A methionine on a helix, with hydrophobic side chains beside it and lysines close by, marked the binding site on the target, an SCP2 sterol-binding domain-containing protein from Glycomycetaceae. The starting design, a 73-residue minibinder, laid its first helix across that methionine and paired a loop with a target strand. Every structure and outcome here was computed, and none rests on a binding measurement.

Target sequence: MATVAECRQILEKMVGSADSKVEKYEGLKDFKRSLVCDITDLGVSFRGVIDDGRFSNLDEGDDPDAEVRMSIASDDLVKVKKKELSPAKALLTGKVKIKASVKDLNRLRKALKVD

Starting binder sequence: SEEEEEESEDDTIPIFFLMVLGNAAYVAERYAEENGLDPDEYDEPVDWAEVARRMNAEALLEYEKKLRRKLLQ

Here is the predicted structure of the unmutated complex.
Amino acid sequence: MATVAECRQILEKMVGSADSKVEKYEGLKDFKRSLVCDITDLGVSFRGVIDDGRFSNLDEGDDPDAEVRMSIASDDLVKVKKKELSPAKALLTGKVKIKASVKDLNRLRKALKVD
Amino acid sequence: SEEEEEESEDDTIPIFFLMVLGNAAYVAERYAEENGLDPDEYDEPVDWAEVARRMNAEALLEYEKKLRRKLLQ
Repeated sequence: MATVAECRQILEKMVGSADSKVEKYEGLKDFKRSLVCDITDLGVSFRGVIDDGRFSNLDEGDDPDAEVRMSIASDDLVKVKKKELSPAKALLTGKVKIKASVKDLNRLRKALKVD
Repeated sequence: SEEEEEESEDDTIPIFFLMVLGNAAYVAERYAEENGLDPDEYDEPVDWAEVARRMNAEALLEYEKKLRRKLLQ
């Protein structure tokens, strides 16, 4: 079990990477959604915005109106930092859960279409 | 899409979550197709991890490999 402070530090990397390759991906331009990340075993939440593929406005707390809600346990978040958890496997095994509508994800799907 | 000076650190955290969202969006597209839903209009929140467990895991894993290459090129 990691601490709230450790989880915050890990999630702050989503916000602080202004030079990331993700921000350079043109397909994510104009994708803007509010989001919450629940840390399920600690009972805390972090809220923010994804905008142009960039996460911003990280703050501790819930946002009941968030367009995208994700959840992960603190230990699994540490595994993400250690590159020990794959995104598809996390979703398939329920280690990461995503709650959102088809409508809210549709723009992202079009931006991230392969082929 | 102006480039900034690159960091020497990795993009592990933002890439992971963007890929999870992309995987969920792939699952949502397949779900909409299977159920005849209009993807521009269906706005009921769904737990996409629950839906993903019912789909062909090999297809999702293959999609993820292609997505990773696209995002990291």

The first variant made the binder edits S1R, A25E and A49V, and came out far behind the starting design in the prediction. Glu25 added a salt bridge to target Arg109, Val49 traded target Leu91 for Gly94, and position 1 stayed off the interface. Both alanines may have occupied spaces too tight for larger side chains, though neither was tested alone.

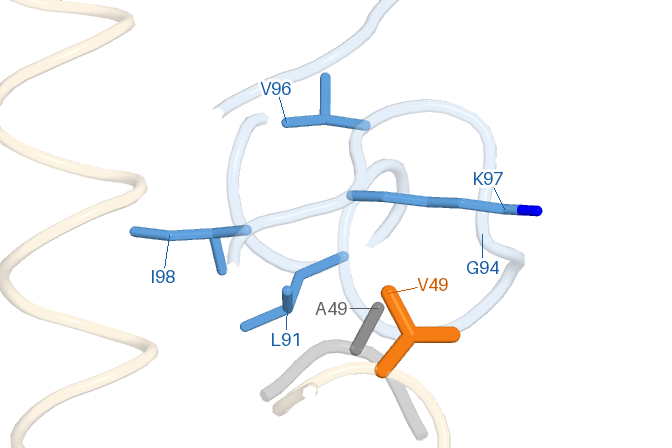
A49V, with the old side chain in gray, the new one in orange, and target residues including Leu91, Gly94 and Lys97 in blue. Only one of the repeated predictions is pictured each time, with dashes for its possible hydrogen bonds; the text counts only contacts that most of the models share.

E6K, F17V and P39N together left predicted affinity about unchanged. Binder Phe17 had rested among target Leu11, Met14, Met70 and Leu77, whereas valine reached only Met14 and Phe55. Asn39 settled against target Val102, perhaps compensating, and Lys6 only grazed the target. The starting design remained the best design so far.

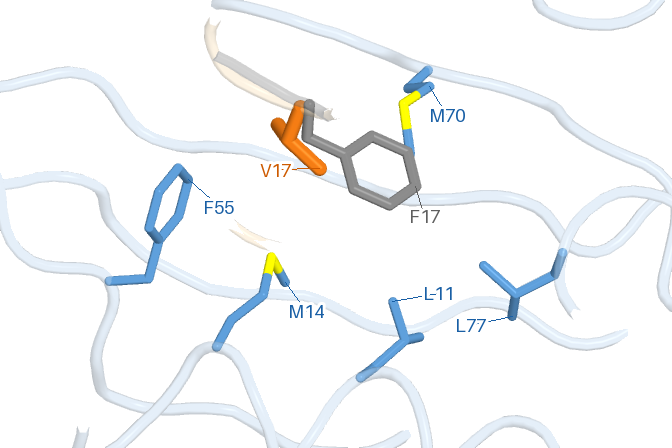
F17V among target Leu11, Met14, Phe55, Met70 and Leu77.

A variant with D11E, N23L and Y63A was level by the score and was not kept. Leu23 extended its contact from target Ala88 to Pro87 and Leu91, while Glu11 lost a hydrogen bond to the backbone of target Lys21 and Ala63 let go of target Leu112 and Val114. Gains and losses may have cancelled.

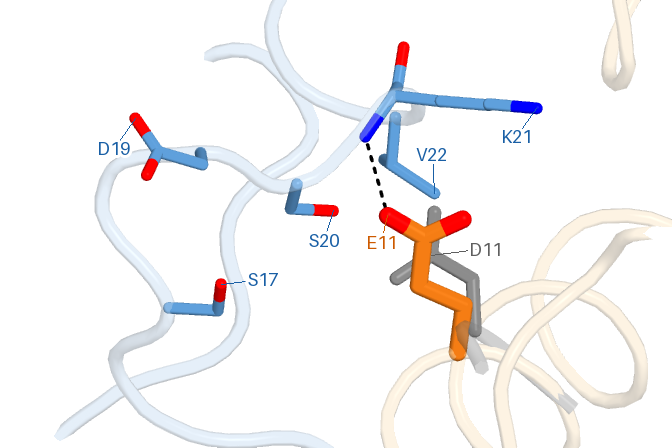
D11E beside target Ser17, Ser20 and Lys21.

Combining N23Q, E29K and E64N made no clear difference to the prediction. Gln23 formed hydrogen bonds to the target backbone at Pro87 and Ala88 as Asn64 gave up the bond to Ala88. Lys29 still lay against target Arg109 without a salt bridge, suggesting that this charge pair was dispensable.

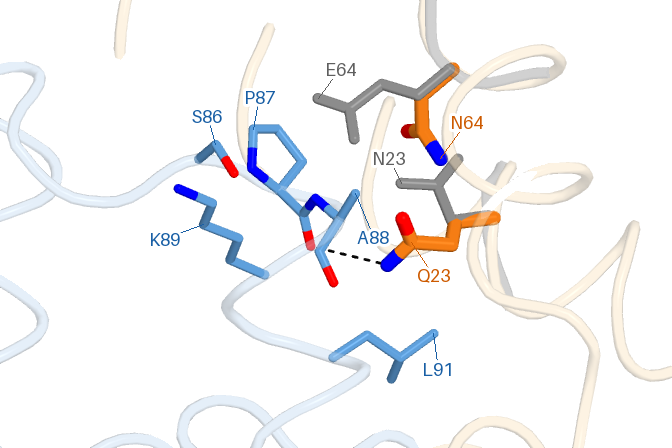
N23Q and E64N near target Pro87, Ala88 and Leu91.

E6N, P14L and W48G were expected to reduce affinity. Binder Trp48 had nestled against target Ile98, Val102 and Leu105, and glycine retained only the backbone hydrogen bond to Ile98. Emptying that hydrophobic patch probably outweighed the wider reach of Leu14 along the helix bearing target Met14. Position 6 made no lasting contact.

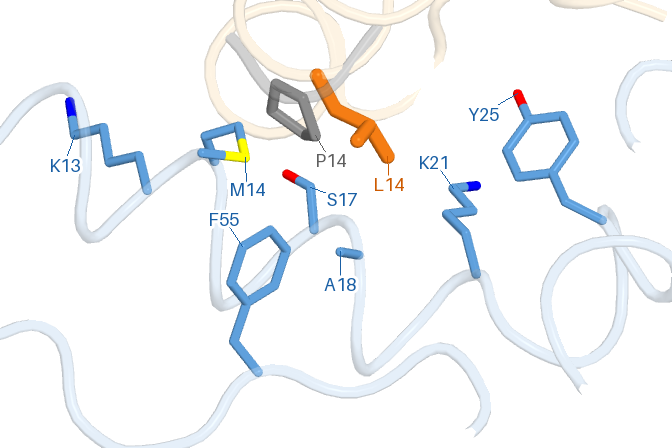
P14L beside target Met14, Ser17, Ala18 and Lys21.

With L18F, E44S and L60A, the design was inferior by the score. Phe18 left target Leu112 for Ile50, Gly53 and Phe55, Ala60 largely withdrew from target Ala88 and Leu92, and position 44 stayed marginal. Either the bulky ring or the lost leucine could have been responsible.

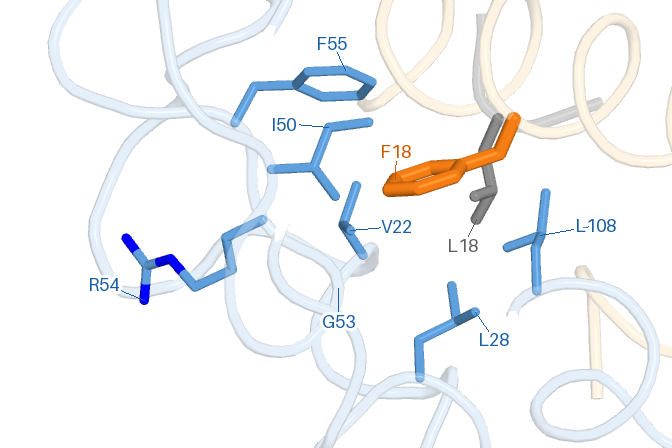
L18F among target Val22, Leu28, Ile50, Gly53 and Phe55.

The variant carrying E7Q, P39N and E50D came out even with the starting design, which stayed in place. Asn39 again leaned on target Val102, while positions 7 and 50 had little or no target contact before or after, consistent with mild changes at the periphery.

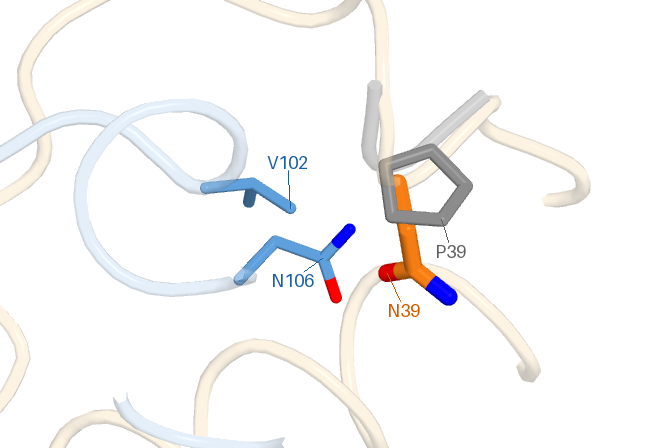
P39N next to target Val102 and Asn106.

T12R, P14L and F16W were expected to enhance affinity, and this variant became the best design so far. Trp16 kept the phenylalanine's contacts with target Val80, Leu85, Pro87 and Val96 and added a hydrogen bond to the Leu85 backbone, as an indole NH can and a phenyl ring cannot. Where proline had met only target Met14, Leu14 also covered Ser17, Ala18 and Lys21. Arg12 replaced threonine against target Lys83, bringing like charges together, while binder Glu9 and Asp10 gained salt bridges to target Lys13. The tryptophan and leucine were plausible contributors, but neither was isolated, and P14L had not rescued the variant lacking Trp48.

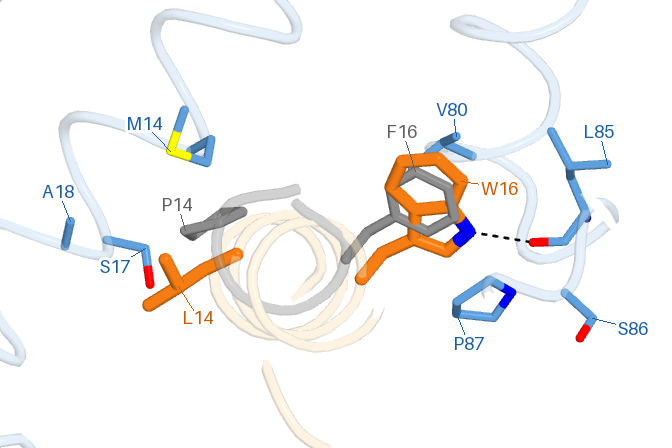
F16W and P14L with target Met14, Ser17, Ala18, Val80, Leu85 and Pro87.

Added to that design, D10E, P39E and D47E came out ahead in the prediction, and all three were carried into the new best design so far. Pro39 had touched target Asn106; glutamate also reached Val102 and formed a salt bridge with Arg109. Glu47 stayed against target Lys97 and gained a hydrogen bond to the Ile98 backbone. Glu10 remained on target Lys13 but lost its salt bridge, so the benefit more likely came from the two loop positions facing this basic surface.

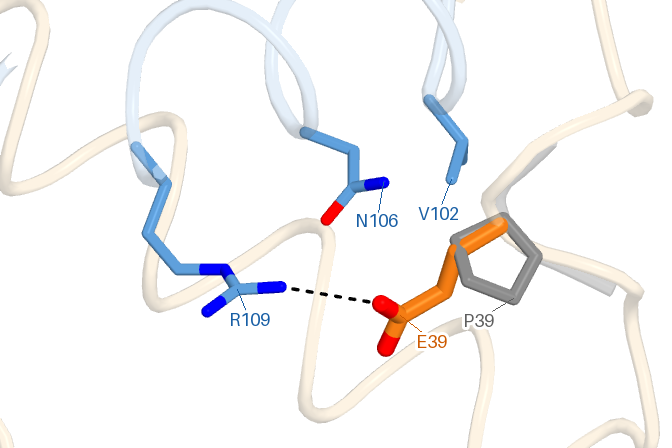
P39E with target Val102, Asn106 and Arg109.

F17L, M19E and L61Y proved inferior by the score. Leu17 held target Met14 and Met70 but no longer reached Leu11 or Leu77, and Glu19 put a charge where methionine had met the nonpolar target Pro87. These possible costs were apparently not repaid by the new contacts of Tyr61 with target Ala88 and Leu92.

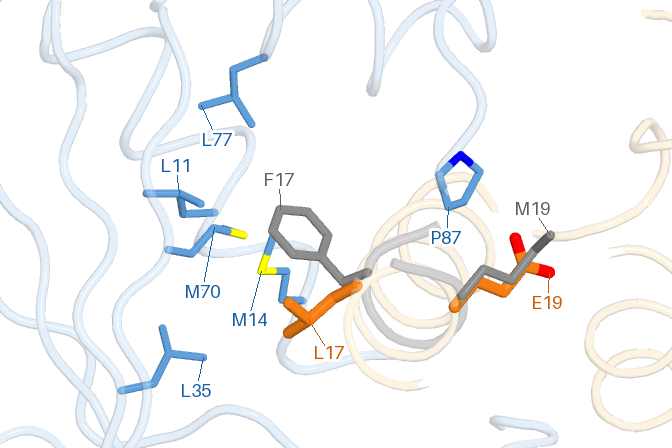
F17L and M19E with target Leu11, Met14, Met70, Leu77 and Pro87.

A variant combining L18F, P45A and L67K fell far behind in the prediction. Binder Leu18, Pro45 and Leu67 had rested on target Tyr25, Lys99 and Val114, respectively. The variant could not be placed reliably on the target, so no new contacts were available to explain the drop.

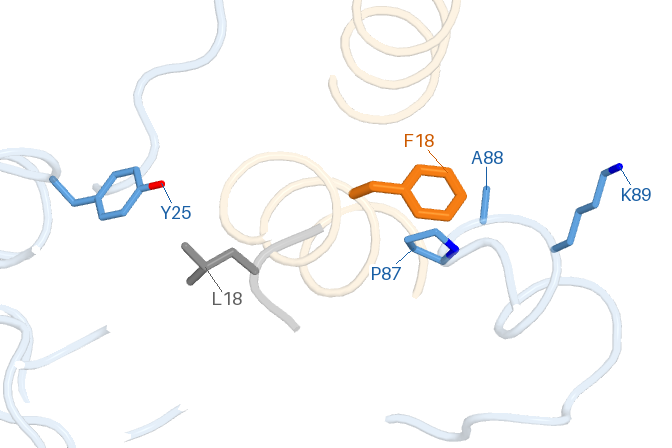
L18F, overlaid on the earlier design's pose, with target Tyr25, Pro87, Ala88 and Lys89.

A24V, A52G and Q73K were expected to reduce affinity sharply. Ala24 had touched target Ile98, and valine also met Leu91 and Leu105, yet binder Ala28 and Glu29 lost packing further along the helix, as though the larger residue acted as a wedge. Gly52 gave up target Leu91 and may have loosened its own helix, while Lys73 lost a backbone hydrogen bond to target Lys24.

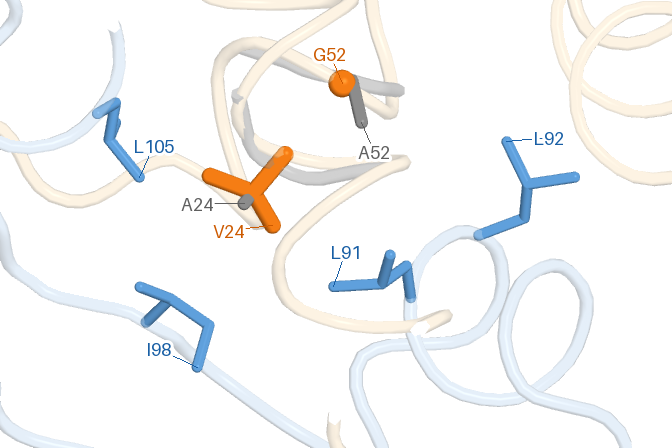
A24V and A52G near target Leu91, Leu92, Ile98 and Leu105.

The edits W16L, E47D and W48V gave a variant that was far inferior by the score. Leu16 touched only target Lys81, abandoning the tryptophan's pocket and its bond to target Leu85. Val48 held on to target Ile98 but lost Ala100, Val102 and Leu105, and Asp47 lost its hydrogen bond to Ile98. Smaller aliphatic side chains seemed unable to fill the tryptophan sites, although the cost could not be divided among the edits.

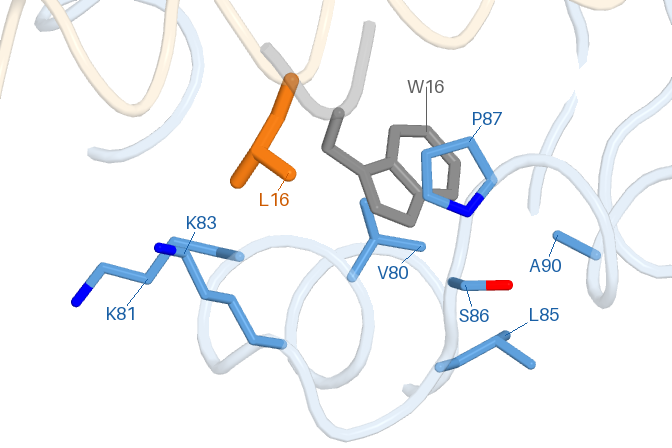
W16L with target Val80, Lys81, Leu85 and Pro87.

L14I, E64Q and Q73D came out behind in the prediction. Ile14 kept only target Met14, losing Ser17, Ala18 and Lys21, perhaps because branching near the backbone suited this spot less well than leucine's shape. Gln64 preserved the glutamate's contacts, but Asp73 detached from target Lys24, another possible cost.

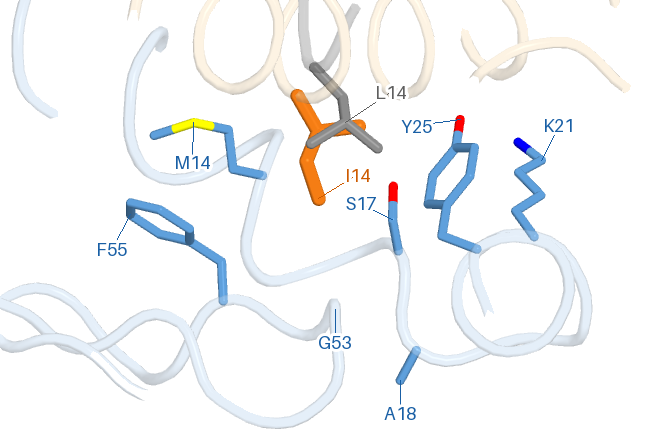
L14I beside target Met14, Ser17, Ala18 and Lys21.

For D11L, I13S and L18F, the expectation was reduced affinity. Leu11 forfeited the aspartate's hydrogen bond to target Ser17 and salt bridge to Lys21, and Ser13 kept target Met14 but lost Ile10 and Lys13. Phe18 turned from target Tyr25 toward Leu28, Ile50 and Gly53. All three variants containing L18F had thus lost ground, always alongside other edits.

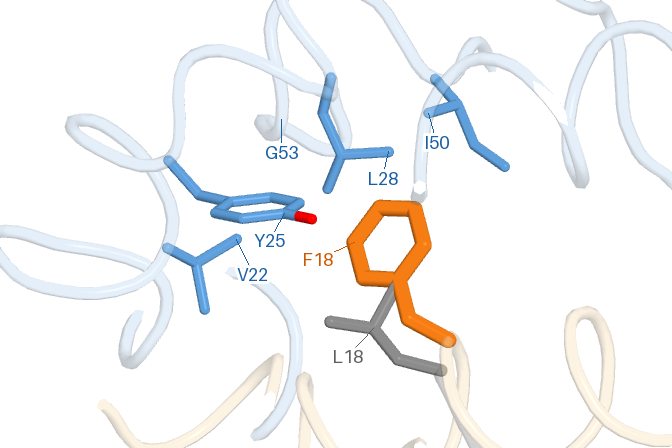
L18F among target Tyr25, Leu28, Ile50 and Gly53.

A variant with E9L, D11E and I15V was inferior by the score. Leu9 and Glu11 still touched target Lys13 and Lys21, respectively, but both salt bridges disappeared, as did the bond to target Ser17. Position 15 remained marginal, and binder Leu14 lost much of its footing. D11E had been tolerated earlier, possibly because Asp11 in the starting design lacked this bond and bridge.

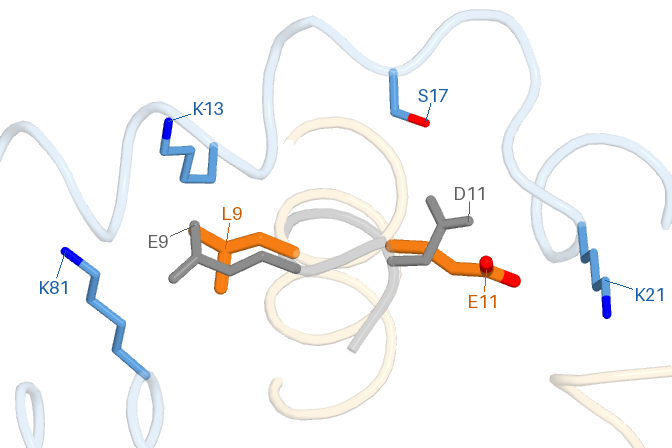
E9L and D11E with target Lys13, Ser17, Lys21 and Lys81.

E9F, F17Y and L72F left the design behind in the prediction. Tyr17 kept target Met70 but shifted from Leu11, Met14 and Leu77 toward Ile50, suggesting that its hydroxyl fitted the nonpolar pocket poorly. Phe9 also lost the salt bridge to target Lys13, and Phe72 the backbone hydrogen bond to target Lys24.

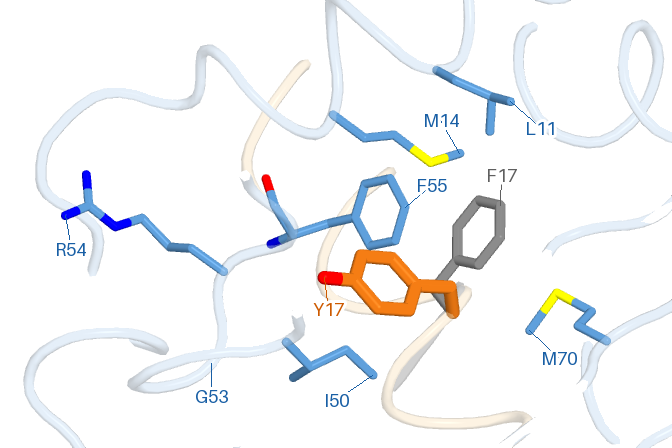
F17Y among target Leu11, Met14, Ile50 and Met70.

Together, E41V, V46L and E47I were expected to reduce affinity greatly. Ile47 lay against target Lys97 and Lys99 without the glutamate's hydrogen bond to Ile98. Leu46 kept the backbone pairing with target Ala100, and position 41 still only brushed target Lys103. Removing two acids near these lysines may have mattered, but the local contacts did not fully explain so large a fall.

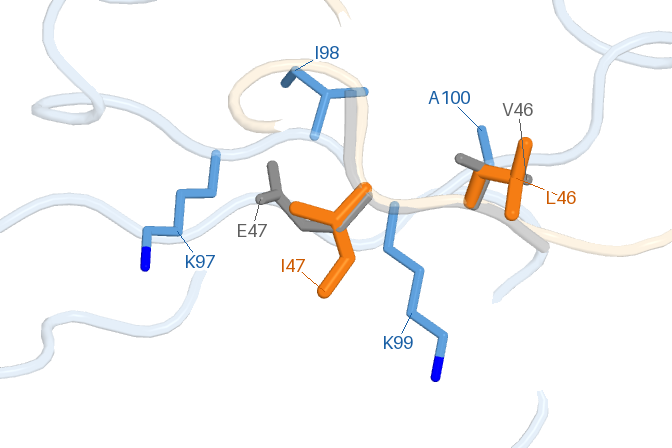
V46L and E47I along target Lys97, Ile98, Lys99 and Ala100.

M19A, E29S and D43S tied by the score and were not adopted. Ala19 still met target Pro87, Ser29 lost the salt bridge to target Arg109, and Ser43 drew back from target Lys103. None of the three longer side chains appeared essential.

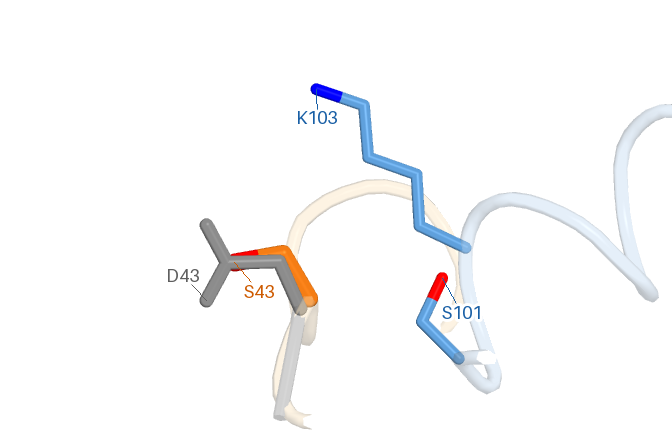
D43S near target Ser101 and Lys103.

The best design overall carried D10E, T12R, P14L, F16W, P39E and D47E, and was predicted to bind more strongly than the starting design.

Final binder sequence: SEEEEEESEEDRILIWFLMVLGNAAYVAERYAEENGLDEDEYDEPVEWAEVARRMNAEALLEYEKKLRRKLLQ

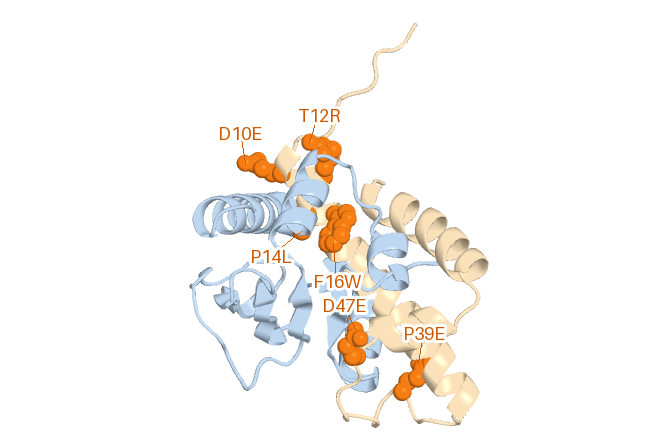
The whole final complex, with the target in pale blue, the binder in pale orange and the side chains that differ from the start as orange spheres.

Allowing that every edit was tested in company, the predictions favored large hydrophobic anchors on the binder: Trp16 against target Val80, Leu85 and Pro87, Trp48 against target Ile98, Val102 and Leu105, and Leu14 along the helix bearing target Met14. Binder Ile13, Phe17 and Leu18 completed that surface, although valine at 17 was tolerated in the starting design. Alanine was preferred at the close approaches of binder positions 24, 25, 49 and 52.

Around this core, the predictions favored acids at binder positions 9, 11, 39 and 47, facing target Lys13, Lys21, Arg109 and Lys97, with the backbone of binder residues 46 and 48 paired to target Ala100 and Ile98. Binder positions 23, 29, 43 and 63 appeared more forgiving. The changes to avoid were shrinking the tryptophans, enlarging the alanines at 24, 25 or 49, placing glycine at 52, phenylalanine at 18 or leucine or tyrosine at 17, and exchanging the lysine-facing acids for hydrophobic residues.